# Side-chain replacements in a minibinder against an actinomycete polyketide cyclase/dehydrase/lipid transport protein

This site presents an exposed strand edge beside a helix whose small alanines and glycines are flanked by charged side chains. A binder must satisfy the strand's backbone hydrogen bonds while covering a surface that is partly nonpolar and partly charged. All structures and effects described here are model predictions, plausible but not verified by experiment.

Target sequence: MNVVLTGKLTVARPPEQAFELFTARGEERWVPGWQPRFPAPAPDDSAPGTVFETSADGRTTTWVVADRTPGRRVRYARVLPGVTAGTVTVELAEGAGGHSDVTVTYELTALTAAAEPELREFAAGYAGMLRHWSDAIAAALTEMDGGE

Starting 72-residue binder: MELPEYRFRYRDDDIEVTTTIREEPDEDDDPDDVIDEFLRRFRRNGNDPLQPNGWIEIWVGDELLAVIRLRR

Co-folded model of the target and the binder:
């Protein structure tokens, strides 16, 4: 089983600034419970070849930065061992009014038949997840403007 | 021969999402059952009855099977 999930949202910053929200450390600003761990020093956390890990629900996902065009695009390989593997791509374009049009694409393959129900649920929930992302990013940007 | 490809295109005032699902056929698979299961899960995630001006297109391969709209 394979899914391709392409979603578009708007971020109230130009691409160079909005890009920083989609790096491993940048997602800490707006993703609850997101705590990337770097097995090796990574001062540039979006450099191709960078590896980091995240954990949720007792499971660890391994991420590898596959490629990057600063301010425009970053792609990650994403592996949840024994469950799913694939890529996550974030692409940014200039939108109206100094905003960014952001496209986030998940391409995931279930590694076992037992993982297929979870992947179906992830796919069916992607629209809701994007809506929550849009709200969380907007809230984080308001806090940055108002106090930090 | 390649597997049937289910495509769901959802749009509302805030977001646009395309979901493509590729899975191996089961002998008991009915396209309507695959579509109904996706829509059940999709609605359970709060996307259908709460979204003004939303709609979803449903495709199997290159054939558009349905358009479902939410009205205010």
């Amino acid at each position: 089983m394979n899914v391709v999930l392409t979603g578009k949202l708007t971020v109230a910053r130009p691409p160079e600034q909005a890009f920083e929200l989609f790096t491993a450390r940048g997602e800490e600003r707006w993703v609850p419970g997101w705590q990337p761990r770097f097995p090796a020093p990574a001062p540039d956390d979006s450099a191709p070849g960078t590896v980091f890990e995240t954990s949720a629900d007792g499971r660890t996902t391994t991420w590898v930065v596959a490629d990057r065009t600063p301010g425009r695009r970053v792609r990650y390989a994403r592996v949840l061992p024994g469950v799913t593997a694939g890529t996550v791509t974030v692409e940014l374009a200039e939108g109206a009014g100094g905003h960014s049009d952001v496209t986030v694409t998940y391409e995931l393959t279930a590694l076992t038949a037992a993982a297929e129900p979870e992947l179906r649920e992830f796919a069916a929930g992607y629209a809701g997840m994007l809506r929550h992302w849009s709200d969380a990013i907007a809230a984080a940007l308001t806090e940055m403007d108002g106090g930090e | 021969m390649e597997l049937p490809e289910y495509r769901f295109r959802y749009r509302d005032d805030d977001i646009e999402v395309t979901t493509t699902i590729r899975e191996e056929p089961d002998e008991d698979d009915d396209p309507d059952d695959v579509i109904d299961e996706f829509l059940r899960r999709f609605r359970r995630n709060g996307n259908d009855p709460l979204q003004p001006n939303g709609w979803i297109e449903i495709w199997v391969g290159d054939e558009l099977l349905a358009v479902i709209r939410l009205r205010r």

Below, residues 1–8 (the N-terminus and strand) and 116–131 (the helix) belong to the target; all others named belong to the binder. The binder's second strand pairs with the target strand, and its first helix meets the target helix. Each candidate is built from and compared with the reference, the best design so far.

## I15->F and N45->S

Strand residue I15 touches target A127 and R131, while helix residue N45 hydrogen-bonds to E121 and touches G125. In terms of predicted binding, the pair is neither a gain nor a loss and is not kept. F15 meets L130 and R131, and S45 bonds to the A124 backbone, so new contacts may simply offset old ones.

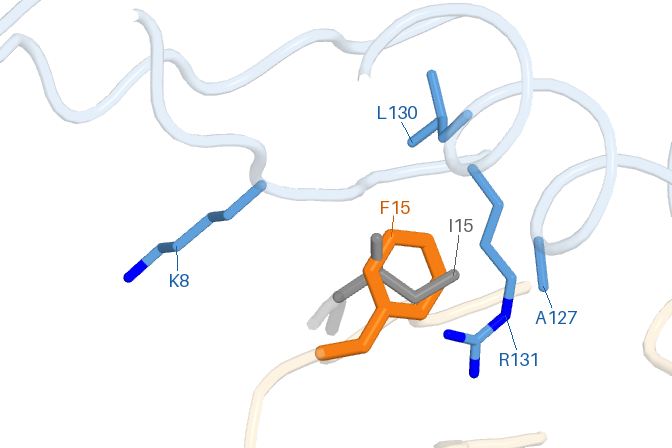
I15->F near target A127, L130 and R131, with the old side chain gray, the new one orange and target residues blue. Only one of the repeated predictions is pictured each time, with dashes for its possible hydrogen bonds; some don't hold up in repeat predictions, and the text doesn't count them.

## T18->Q

T18 pairs with target T6 through backbone hydrogen bonding. The replacement makes computed binding essentially no different, and T18 stays. Q18 preserves the pairing, which probably depends little on the side chain.

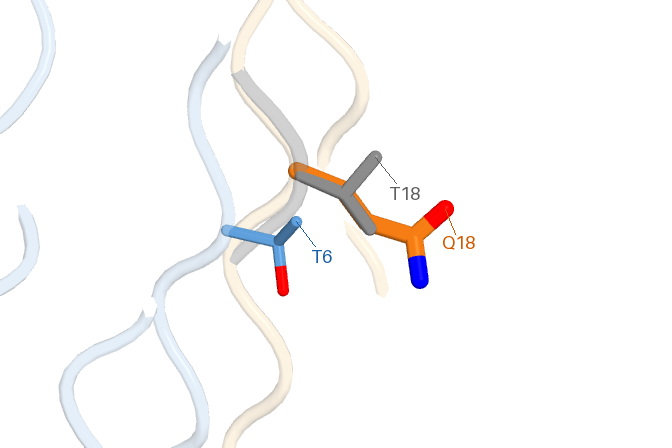
T18->Q beside target T6.

## E23->R and N45->L

Loop residue E23 touches target M1 and forms a salt bridge with R120, but lies near the like-charged E116; N45 bonds to E121. This variant is expected to bind about as well as the reference and is set aside. R23 instead faces like charge at R120, and L45 rests against E121 and A124. Either the lost polar contacts matter little or other changes compensate.

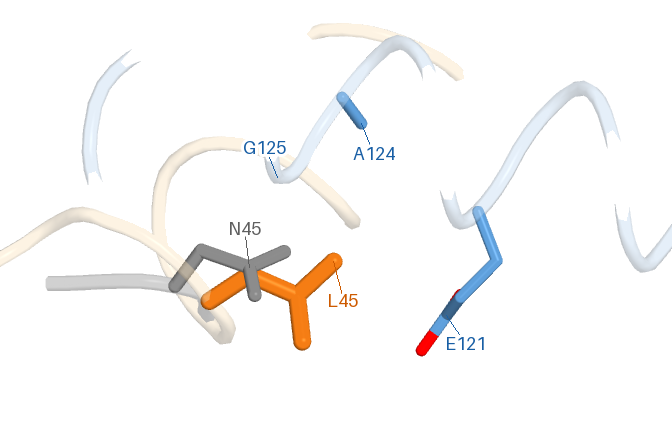
N45->L with target E121, A124 and G125.

## V17->F

Strand residue V17 lies against target Y126 and A127. For predicted binding, the replacement is a large step backward, so V17 stays. F17 touches the same residues, but its ring is probably too bulky for the space where the target's strand and helix meet.

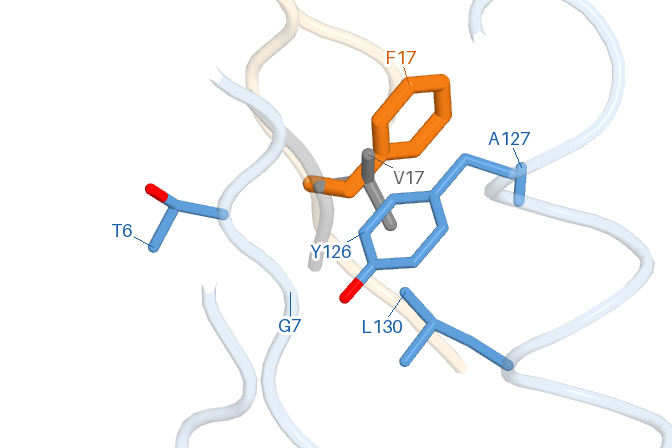
V17->F among target T6, G7, Y126, A127 and L130.

## T19->V and N47->Y

Strand residue T19 contacts target L5, and loop residue N47 grazes A124, A127, G128 and R131. Together the replacements make modelled binding stronger, and both enter the reference. V19 touches L5 and A123, whereas Y47 has no persistent target contact and N45 leaves G125. Exchanging a hydroxyl for a methyl plausibly suits the nonpolar patch at L5, but neither replacement is tested alone.

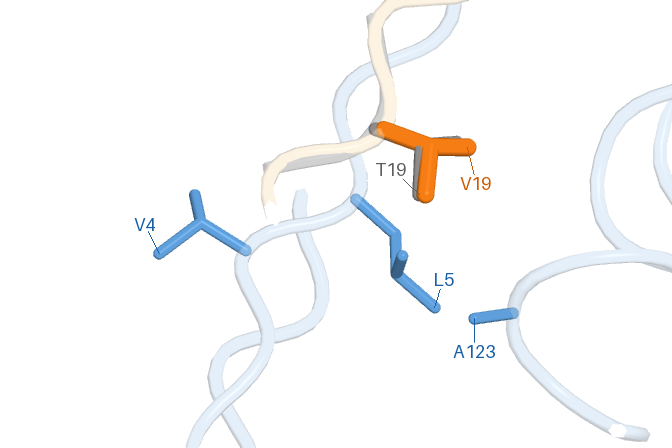
T19->V with target V4, L5 and A123.

## D30->T

Loop residue D30 makes no lasting contact with the target. The D30->T variant is predicted to bind more tightly and becomes the reference. T30 also stays clear, and binder Q51 loses contact with R131, so the contacts do not explain the gain.

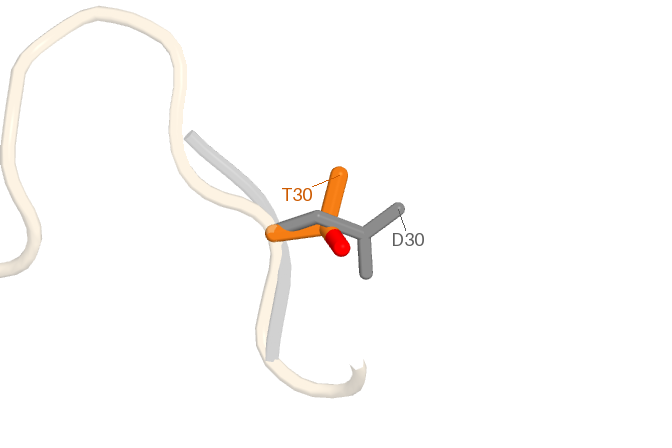
D30->T, with no target residue close enough to draw.

## D28->N

D28, in the same loop, also sits away from the target. For computed binding, the replacement is neither a gain nor a loss and is not retained. N28 remains out of contact, suggesting that removing negative charge from this loop is not sufficient for a gain.

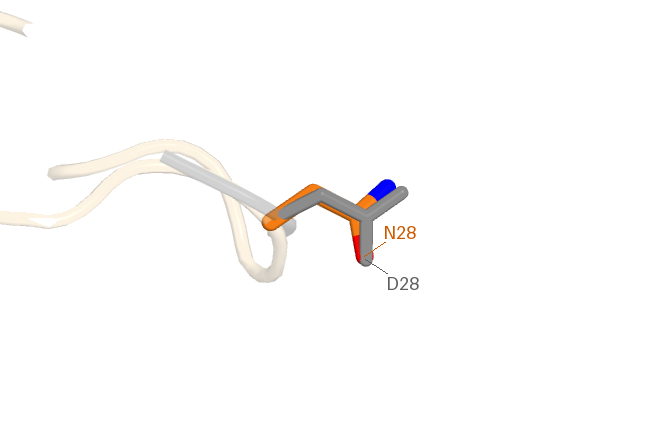
D28->N, with no target residue near enough to show.

## F42->V

Helix residue F42 rests against target A127. The replacement makes predicted binding much weaker and is discarded. V42 touches A124 instead, and binder R41 now lies near the like-charged R120. Losing the ring may leave a gap that shifts the binder's helix.

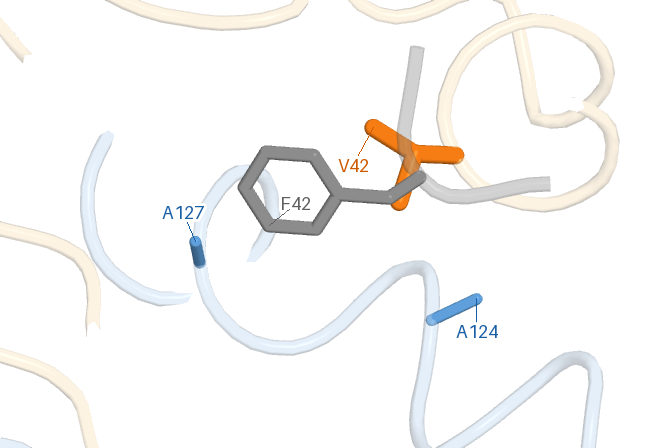
F42->V with target A124 and A127.

## E23->K and F42->N

E23 contacts target M1 and pairs with R120, while F42 touches A127. This variant is expected to bind far less tightly, and neither replacement is kept. K23 faces like charge at R120, N42 bonds to the G128 backbone, and N45 loses its bond to E121. Since a positive residue at 23 is tolerated in the E23->R candidate, the missing ring is the likelier cause, though it is not isolated here.

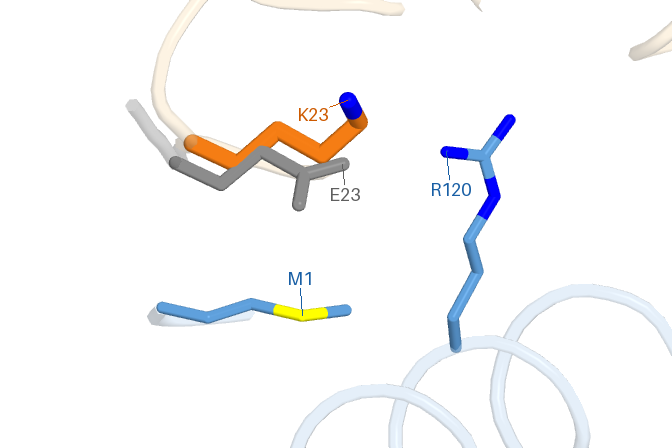
E23->K with target M1 and R120.

## I15->Q

I15 makes nonpolar contact with target A127 and R131. In terms of predicted binding, the replacement is an improvement and joins the reference. Q15 retains that contact and hydrogen-bonds to R131 and the A127 backbone, while the binder's G46 backbone also bonds to R131. This network apparently outweighs the loss of the D12–R131 salt bridge, the E16–K8 backbone pairing and the V17–Y126 contact.

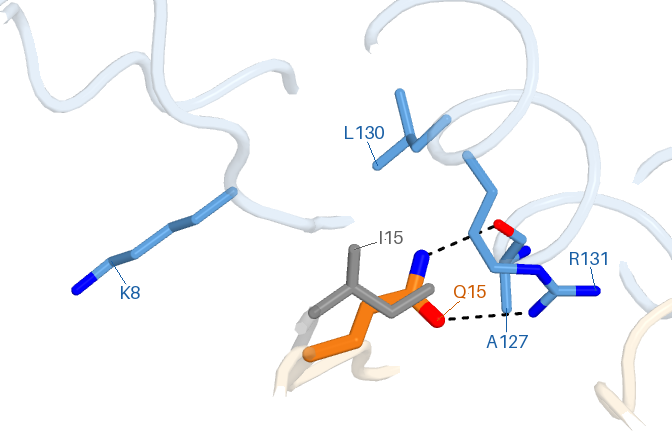
I15->Q with target K8, A127, L130 and R131.

## N45->Q

N45 hydrogen-bonds to target E121. Lengthening it makes modelled binding no different, and N45 stays. Q45 bonds to both the side chain and backbone of E121 and touches G125, yet extra contact at this tolerant position seems to add little.

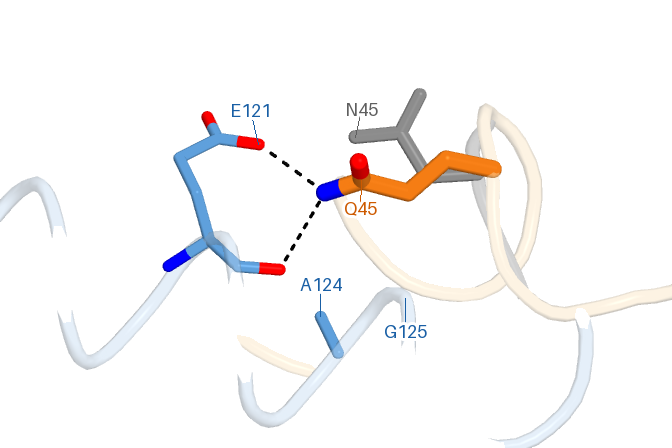
N45->Q with target E121, A124 and G125.

## R40->E

Helix residue R40 has no sustained target contact. The R40->E variant is expected to bind as well as the reference and is not adopted. E40 likewise has no target partner, which probably explains why reversing the charge matters so little.

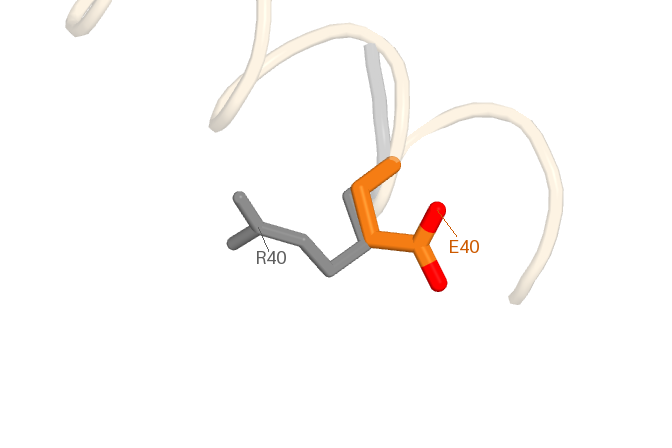
R40->E, with no target residue within drawing range.

## F42->V with Q15 present

In the current reference, F42 only grazes target A124 and A127. For predicted binding, the replacement is a large step backward and is rejected. V42 contacts A124, while Q15, G46 and D48 all lose interactions with R131. The ring may therefore matter chiefly by supporting the binder's shape.

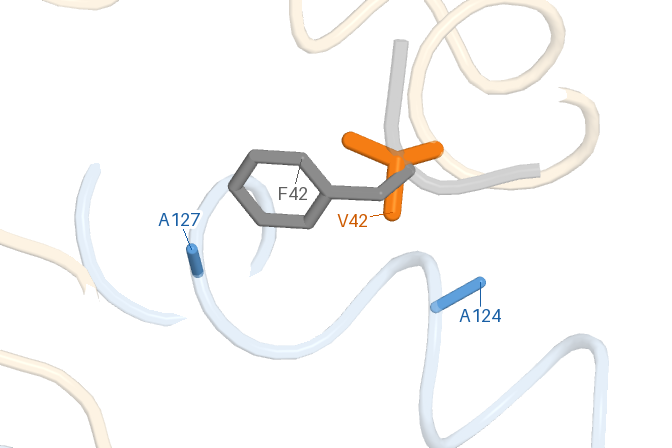
F42->V beside target A124 and A127.

## V17->T

V17 now touches target A127. The replacement makes computed binding weaker, so valine remains. T17 contacts G7 and A127, but Q15 no longer rests against R131 and G46 loses its bond to it. Threonine matches valine in size, suggesting that polarity is unwelcome here, as bulk is.

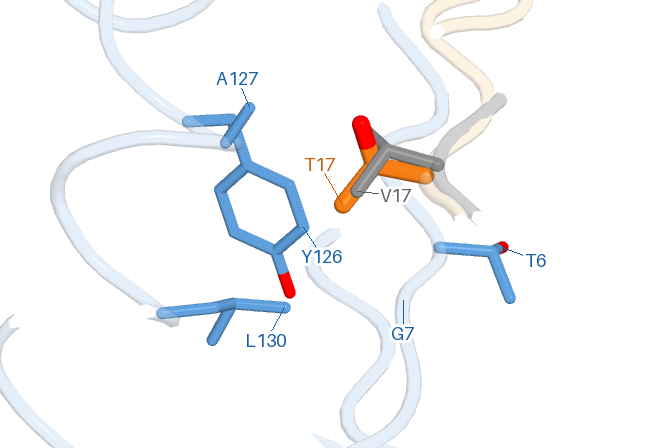
V17->T among target T6, G7, Y126, A127 and L130.

## F42->E

F42 sits lightly against target A124 and A127. The F42->E variant is predicted to bind much less tightly and is dropped. E42 only brushes A124, R41 leaves A124, and G46 and D48 disengage from R131. A carboxylate is probably a poor substitute for a ring in these nonpolar surroundings.

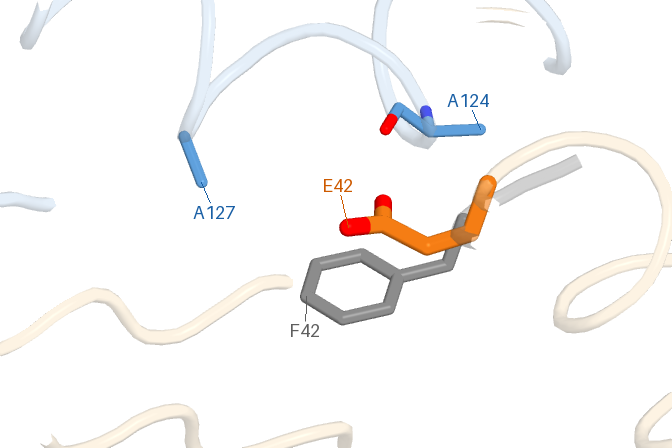
F42->E with target A124 and A127.

## I21->V

Strand residue I21 lies against target V3. In terms of modelled binding, shortening it is a step backward, and I21 stays. V21 still touches V3, but F38 moves from A124 to R120 and the G46–R131 bond disappears, although the D12 salt bridge returns. The smaller side chain may underfill the interface and let it shift.

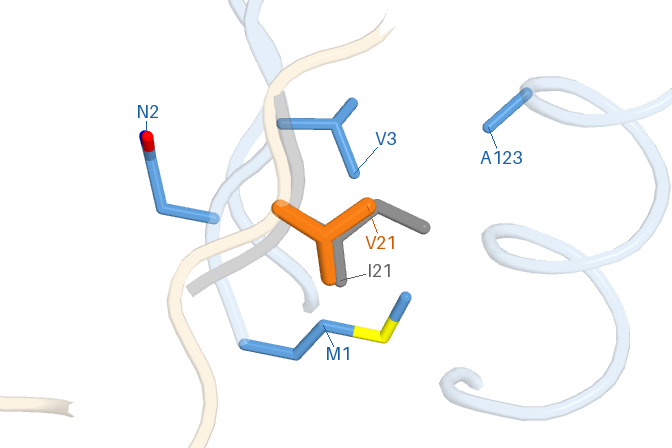
I21->V with target M1, N2, V3 and A123.

## I21->L and F42->Y

I21 contacts target V3, and F42 grazes A124 and A127. The pair makes predicted binding weaker and is not kept. L21 and Y42 preserve those contacts, but Q15 and G46 lose interactions with R131, and R41 leaves A124. Altered branching or the added hydroxyl could disturb the fit; their effects cannot be separated.

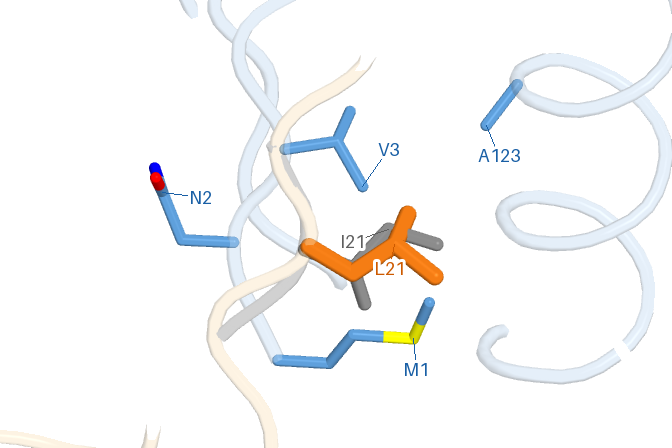
I21->L with target M1, N2, V3 and A123.

## Final design and requirements of the site

The best design carries I15->Q, T19->V, D30->T and N47->Y. It is predicted to bind far better than the starting design, through a confidently modelled interface.

Final sequence: MELPEYRFRYRDDDQEVTVTIREEPDEDDTPDDVIDEFLRRFRRNGYDPLQPNGWIEIWVGDELLAVIRLRR

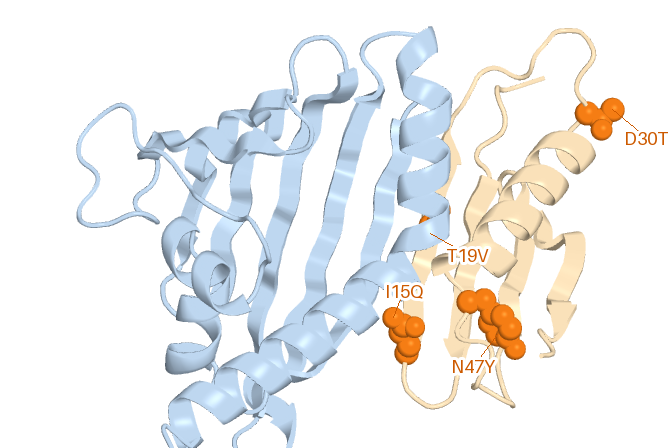
The final complex, with the target pale blue, the binder pale orange and side chains that differ from the start as orange spheres.

The predictions favor a binder strand whose backbone at 18, 20 and 22 pairs with target T6, V4 and N2. Between these positions, branched nonpolar side chains cover the target: V17 against A127, V19 against L5 and A123, and I21 against V3. Glutamine is favored at 15, where it hydrogen-bonds to A127 and R131, with the G46 backbone also engaging R131.

Along the target helix, F38 covers A124, and R41, R44 and N45 engage E121, although position 45 appears tolerant. Phenylalanine is preferred at 42 despite its light target contact, and T30 helps for reasons the contacts do not reveal. The predictions argue against bulk or polarity at 17, a shorter side chain at 21, a smaller or charged residue at 42, and changes that loosen the network around R131.